# Designing a minibinder against ClpS

The helical surface addressed here on ClpS, the ATP-dependent Clp protease adaptor from a Bacteroidota bacterium, poses a mixed chemical problem. Aromatic and aliphatic side chains lie beside acidic and other polar ones, so a binder has to cover the oily groups without leaving the charges buried and unpaired.

Target sequence: MNEESGKKELSRQEKGNDDRGWSLILHNDDHHTFDFVIGSLMEVLDHSAEQAEQCAFIAHTKGKCLVKKGHRDALLHQQGELARKGLVVSMKS

The starting binder is a helical protein of 70 residues: DREALKAILRYLMRKYKPSEFKSIEEFLEKALEWFREMLKFIMDPEDAEEYVKELYEPFKEALEELLEEQ

The predicted pose of the binder on its target:
Amino acid sequence: MNEESGKKELSRQEKGNDDRGWSLILHNDDHHTFDFVIGSLMEVLDHSAEQAEQCAFIAHTKGKCLVKKGHRDALLHQQGELARKGLVVSMKS
Amino acid sequence: DREALKAILRYLMRKYKPSEFKSIEEFLEKALEWFREMLKFIMDPEDAEEYVKELYEPFKEALEELLEEQ
């Protein structure tokens, strides 16, 4: 009688790993224009223009900005895409 | 500082297009309004209003420098 337990465990692990605790952090750098940062956030993270403006401004003025929370695997892919554009991006749980 | 203001102004010049305004002063007021709204994400609104007043002359000077580069 372990079938329901196994399904729950697999479901919870996949959902738990996917949905919780991870944050993507954009760090300021002096190598990219505001336009480039904003465009990259909109393209990769699906930010609205206003959201991307806010994040770019915060990173510019405060040194870093939390730009997305979500699924670990999804954020890892998005981190890679932003890094290939030359942006400095980290993840934390 | 001046280069940070210029980076923001370059973005705003593409977003709002200064040539579509009646004067540079009208464009500057629009840019400062944008900046005021952005400051509210990192400080109290009263502080943002005061900060914008202090930034008017630096912002204007940075804009003039950018327009001379074009």
């Amino acid at each position: 009688m372990n079938e329901e337990s196994g399904k729950k465990e697999l479901s919870r692990q996949e959902k738990g790993n996917d949905d919780r605790g991870w944050s993507l952090i954009l760090h300021n750098d002096d190598h990219h224009t505001f336009d480039f940062v904003i465009g990259s956030l909109m393209e990769v993270l699906d930010h609205s223009a206003e959201q991307a403006e806010q994040c770019a401004f915060i990173a510019h003025t405060k040194g870093k900005c939390l730009v997305k929370k979500g699924h670990r695997d999804a954020l890892l892919h998005q981190q890679g895409e932003l890094a290939r554009k030359g942006l400095v991006v980290s993840m934390k749980s | 500082d001046r280069e940070a203001l210029k980076a923001i102004l370059r973005y705003l010049m593409r977003k709002y297009k200064p040539s579509e305004f009646k004067s540079i002063e009208e464009f500057l007021e629009k840019a400062l309004e944008w900046f005021r709204e952005m400051l509210k994400f990192i400080m109290d609104p009263e502080d943002a209003e005061e900060y914008v007043k202090e930034l008017y002359e630096p912002f204007k000077e940075a804009l003039e420098e950018l327009l001379e580069e074009q």

Every structure and outcome below reflects a computational prediction of the interface, and none comes from an experiment. Each design adds mutations to the working design, the best binder up to that point.

## The acidic patch and its aromatic neighbors

The first design combines R14→H in helix 1 with W34→R in helix 2. Binder R14 forms a salt bridge with target D35, while binder W34 lies against target E53 and F57 and hydrogen-bonds to E53. The pair scores below the start and is dropped. The prediction cannot place this binder reliably, so its contacts are unknown. Histidine is short and mostly neutral, and arginine lacks tryptophan's broad ring, so either change could be costly.

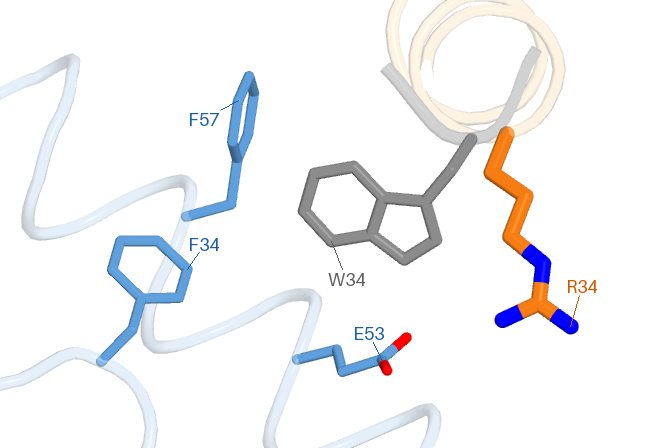
Binder W34→R is overlaid on the earlier pose near target F34, E53 and F57, with the old side chain gray, the new one orange and target residues blue. These views use one predicted model apiece and draw its polar contacts as dashes; the text follows the consensus of the predictions, so the two can differ.

The next design changes helix 1 with A4→G, Y11→M and R14→H. Binder A4 grazes target H60, and binder R14 pairs with target D35. Binder Y11 rests on target F34, I38 and E53, with a hydrogen bond to E53. Computed binding goes down sharply, and no clear binding position emerges. Methionine cannot replace the tyrosine hydroxyl, histidine probably weakens the salt bridge and glycine may loosen the helix, but these effects cannot be separated.

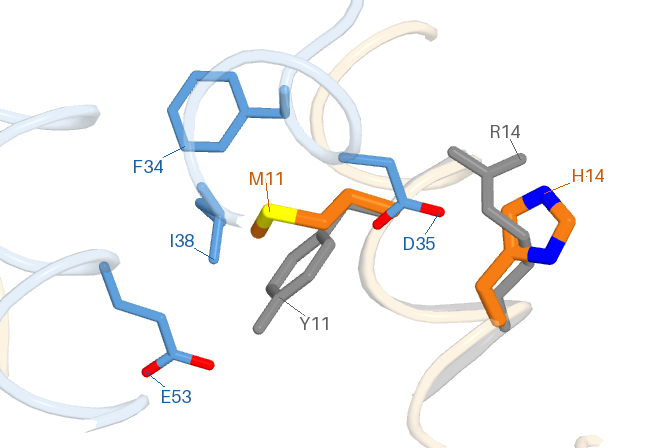
Binder Y11→M and R14→H are overlaid on the earlier pose beside target F34, D35, I38 and E53.

In helix 2, W34→N replaces the ring that meets target E53 and F57, and I42→E replaces a side chain lying against target F57 and K62. This design comes out behind in the prediction, with its placement uncertain. Both mutations remove nonpolar surface next to target F57, which plausibly outweighs any attraction between the new glutamate and target K62.

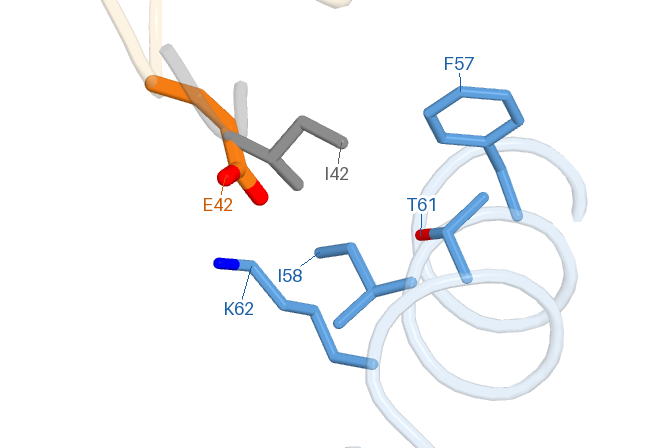
Binder I42→E is overlaid on the earlier pose near target F57, I58, T61 and K62.

## Around the target's rings F34, F57 and H60

A7→V and I8→W enlarge two helix 1 residues facing target F34, which the alanine only brushes and the isoleucine contacts directly. The result scores below the start, which remains the working design. No dependable geometry is available, though tryptophan may be too bulky for this space.

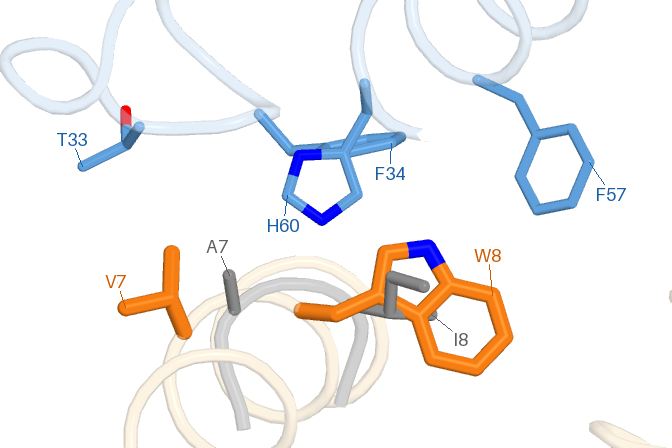
Binder I8→W and A7→V are overlaid on the earlier pose near target T33, F34, F57 and H60.

Another design pairs A4→F, at the light helix 1 contact with target H60, and F41→L, at a helix 2 contact with target Q54. Computed binding goes up by a large margin, and this becomes the working design. Binder F4 now lies against target F57 and H60, while binder L41 keeps target Q54 and adds I58. Binder W34 also gains contact with target F34. The new ring probably fills space that alanine leaves empty, although the leucine may share the credit.

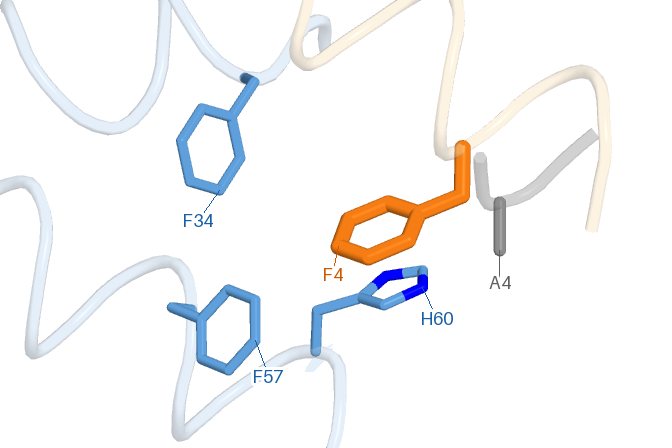
Binder A4→F is shown with target F34, F57 and H60.

## The contact faces of helices 1 and 2

Y11→L alters the binder residue that now spans target F34, D35, I38 and E53 and hydrogen-bonds to E53. It comes with I42→L, at a contact with target F57, T61 and K62. The design falls far behind in the prediction and has no well-defined position on the target. Loss of the tyrosine's reach and hydroxyl seems the likelier cause, but the altered branching at binder position 42 may also matter.

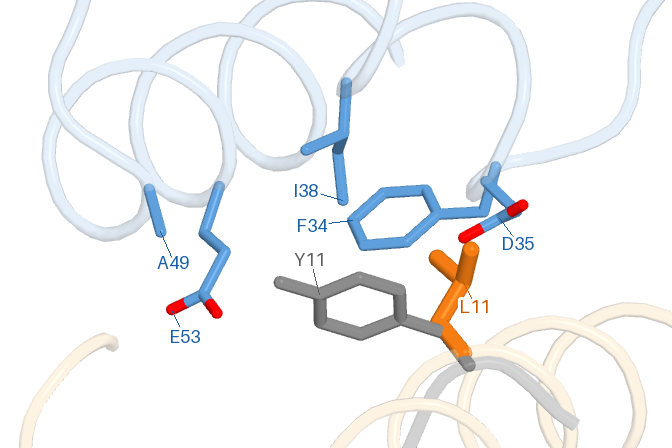
Binder Y11→L is overlaid on the earlier pose among target F34, D35, I38 and E53.

A7→V, I8→L and K15→L all lie in helix 1. The alanine skims target F34, the isoleucine sits against it, and the lysine forms a salt bridge with target E53. Together they score far below the working design, and the interface is unresolved. Leucine cannot pair with a carboxylate, which suggests a lost charge interaction, perhaps compounded by a poorer fit around target F34.

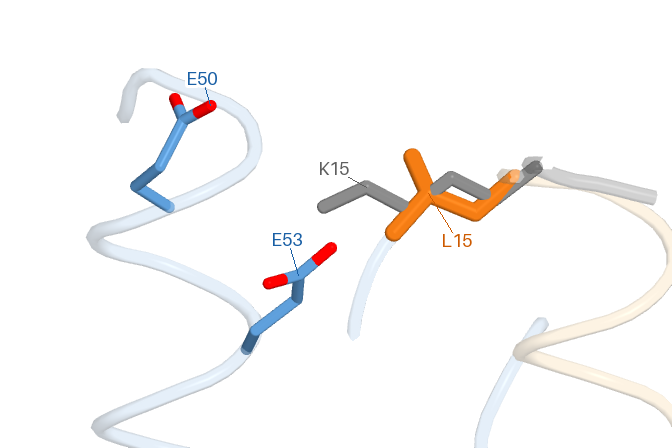
Binder K15→L is overlaid on the earlier pose near target E50 and E53.

The next design carries I8→N, K15→M and F35→Y, changing the binder's contact with target F34, its salt bridge to target E53 and a helix 2 contact with target F57, respectively. Computed binding goes down steeply, leaving no trustworthy contacts to inspect. A polar amide beside an aromatic ring and the missing positive charge are both plausible causes.

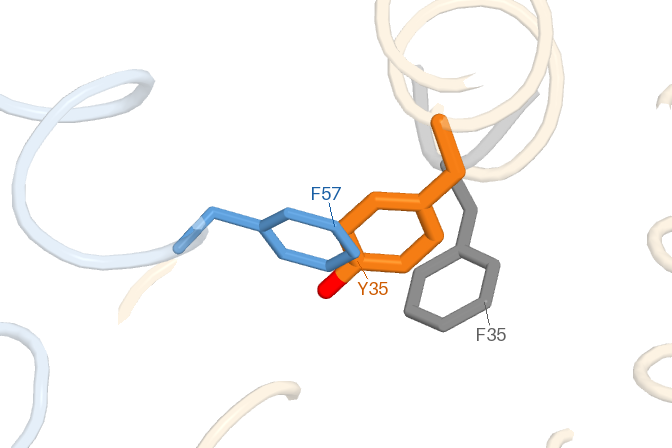
Binder F35→Y is overlaid on the earlier pose beside target F57.

K15→N and W34→L change two partners of target E53. The lysine supplies a salt bridge, and the tryptophan supplies a hydrogen bond while also touching target F34. This design comes out far behind in the prediction, without a settled binding position. Neither replacement is likely to reproduce those polar interactions, so the target's carboxylate may be left poorly satisfied.

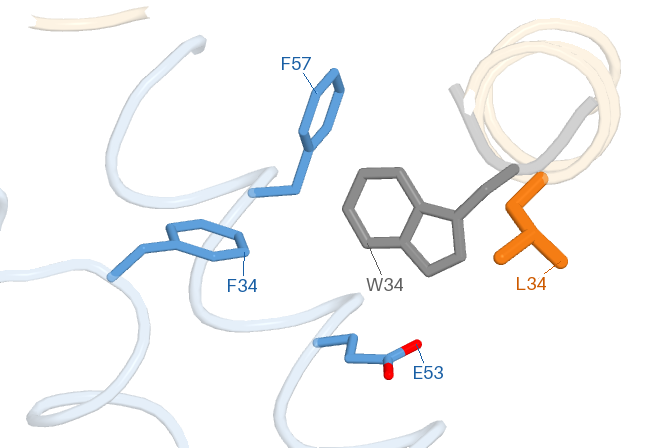
Binder W34→L is overlaid on the earlier pose near target F34, E53 and F57.

R14→M replaces the binder's salt bridge partner for target D35, and L39→R replaces a helix 2 leucine resting on target F57. The pair scores far below the working design, and its placement is unreliable. A reasonable reading is a double mismatch, with a nonpolar group facing the acid and a charge facing the ring.

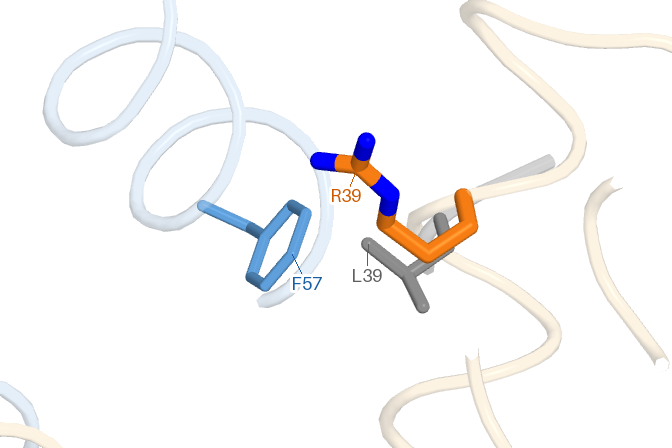
Binder L39→R is overlaid on the earlier pose beside target F57.

Y11→R, M38→F and L41→M involve both helices. The tyrosine covers target F34, D35, I38 and E53, the methionine meets target Q54 and F57, and the leucine meets target Q54 and I58. Computed binding goes down greatly, so the working design still carries only A4→F and F41→L. The new contacts are uncertain. Arginine could pair with the nearby acids, but any such gain apparently fails to offset reshaping so much of the contact surface.

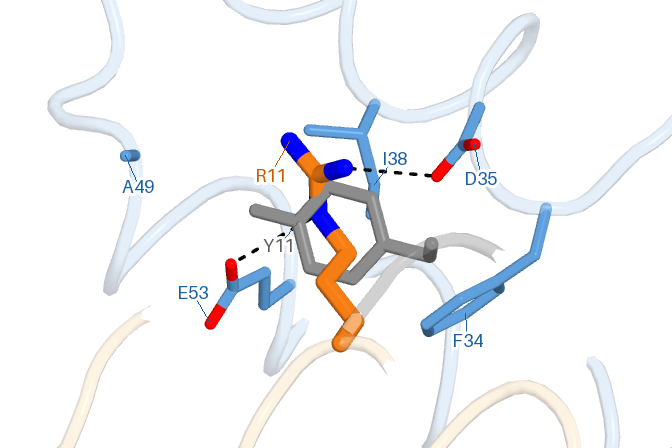
Binder Y11→R is shown with target F34, D35, I38 and E53.

## Target D35, target F57 and the supporting scaffold

R14→K changes the residue that lies against target D35 and forms a salt bridge with it. The accompanying S19→A affects a binder loop residue with no steady contact to the target. This design comes out ahead in the prediction, and both mutations are carried forward. Binder K14 keeps the salt bridge, and binder F4 gains contact with target F34. Alongside the histidine and methionine designs, this suggests that position 14 benefits from a positive charge, though the gain could come from the lysine, the loop or both.

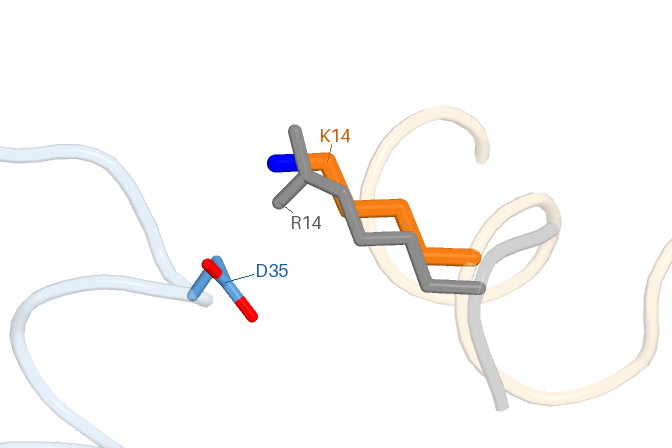
Binder R14→K is shown with target D35.

F35→Y, at the helix 2 contact with target F57, now comes with L5→T in helix 1 and V52→A in helix 3, neither at a position that regularly touches the target. The combination scores above the working design and replaces it. Binder Y35 still rests on target F57, and the other two remain out of contact, so the contacts do not explain the gain. Tyrosine is tolerated here, which points to I8→N or K15→M as the problem in the earlier design containing it.

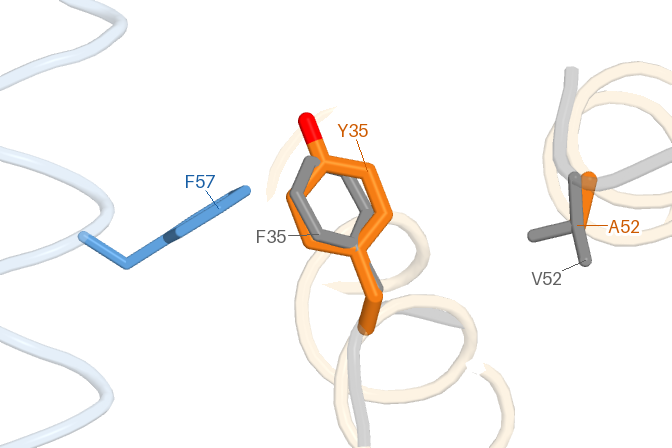
Binder F35→Y and V52→A are shown with target F57.

## Where helix 1 begins, beside the aromatic patch

F4→L replaces the binder ring that touches target F34, F57 and H60, and M38→F replaces the methionine against target Q54 and F57. Computed binding goes down sharply. The binder adopts a different pose, in which its L4 meets target T61 and K62 and its F38 meets target Q54, C55, I58 and C65. Shrinking one side chain while enlarging the other probably spoils the original fit, and the new contacts do not compensate.

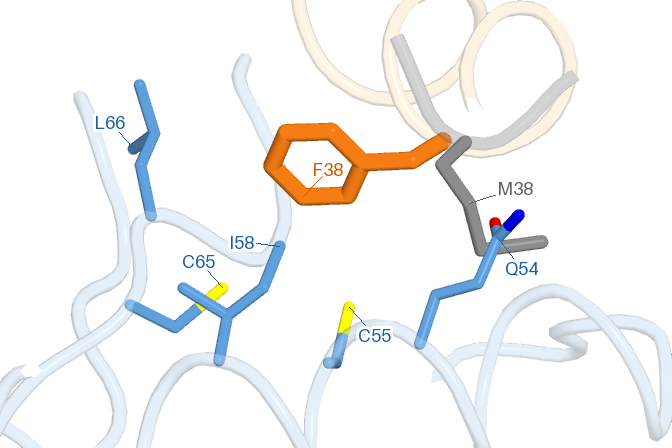
Binder M38→F is shown near target Q54, C55, I58 and C65, with the old binder overlaid on the new pose.

F4→Y adds a hydroxyl to that same ring, while I8→F enlarges the neighboring contact with target F34. The design lands far behind in the prediction. Binder Y4 keeps target F34 and H60 but loses F57, binder F8 still touches target F34, and binder I42 loses target T61. The added bulk may crowd the aromatic patch and shift the binder.

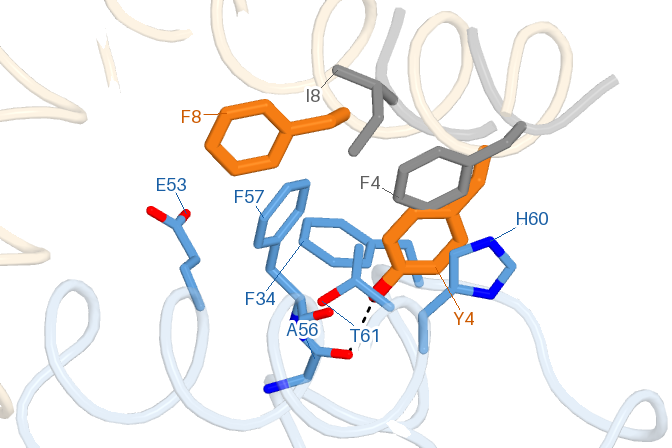
Binder F4→Y and I8→F are shown with target F34, F57, H60 and T61.

A7→G and I8→V trim the binder's glancing and direct contacts with target F34, and E49→A changes a helix 3 residue with no consistent target contact. The design scores about level with the working design and is not adopted. Binder G7 grazes target F34 and D35, and binder V8 keeps target F34. Binder M38 gains target E53 and binder L39 regains target F57, without a net benefit. A smaller branched side chain thus appears acceptable at position 8.

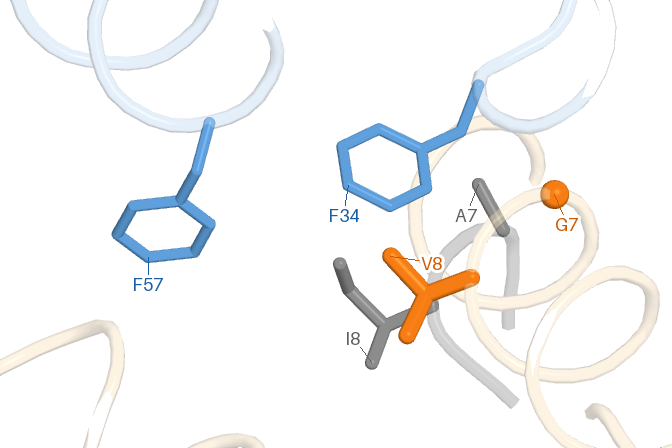
Binder I8→V and A7→G are shown with target F34 and F57.

## The whole interface

The best design carries A4→F, L5→T, R14→K, S19→A, F35→Y, F41→L and V52→A. It comes out far ahead of the start in the prediction, and its interface is modelled with confidence.

Final sequence: DREFTKAILRYLMKKYKPAEFKSIEEFLEKALEWYREMLKLIMDPEDAEEYAKELYEPFKEALEELLEEQ

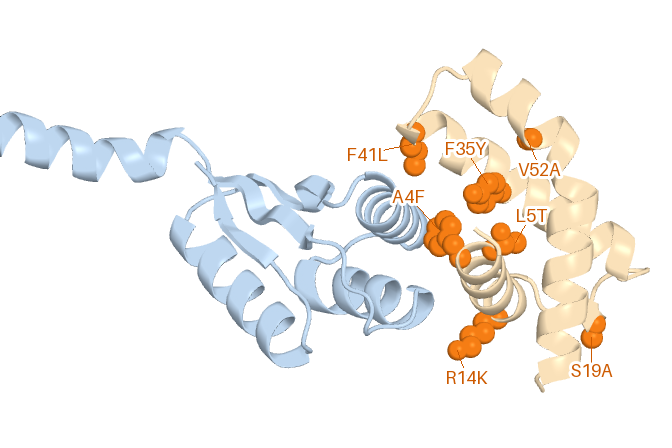
The final complex shows the target in pale blue and the binder in pale orange, with side chains that differ from the start as orange spheres.

The predictions favor a binder that covers the target's rings closely and gives its acids polar partners. Because every design changes several residues, the preferences at single positions are inferences.

On helix 1, the favored residues are phenylalanine at position 4, spanning target F34, F57 and H60, and a compact isoleucine or valine at position 8 against target F34. On helix 2, binder Y35, M38, L41 and I42 supply a ring and medium-sized nonpolar side chains across target Q54, F57, I58, T61 and K62. Target D35 is best served by lysine or arginine at binder position 14. Target E53 is best served by a salt bridge from binder K15 and hydrogen bonds from binder Y11 and W34, whose rings also cover target F34.

The predictions disfavor designs that remove these polar partners, put bulky rings at binder positions 8 or 38, swap binder F4 for leucine or tyrosine, or bring charges toward target F57 from binder positions 39 and 42.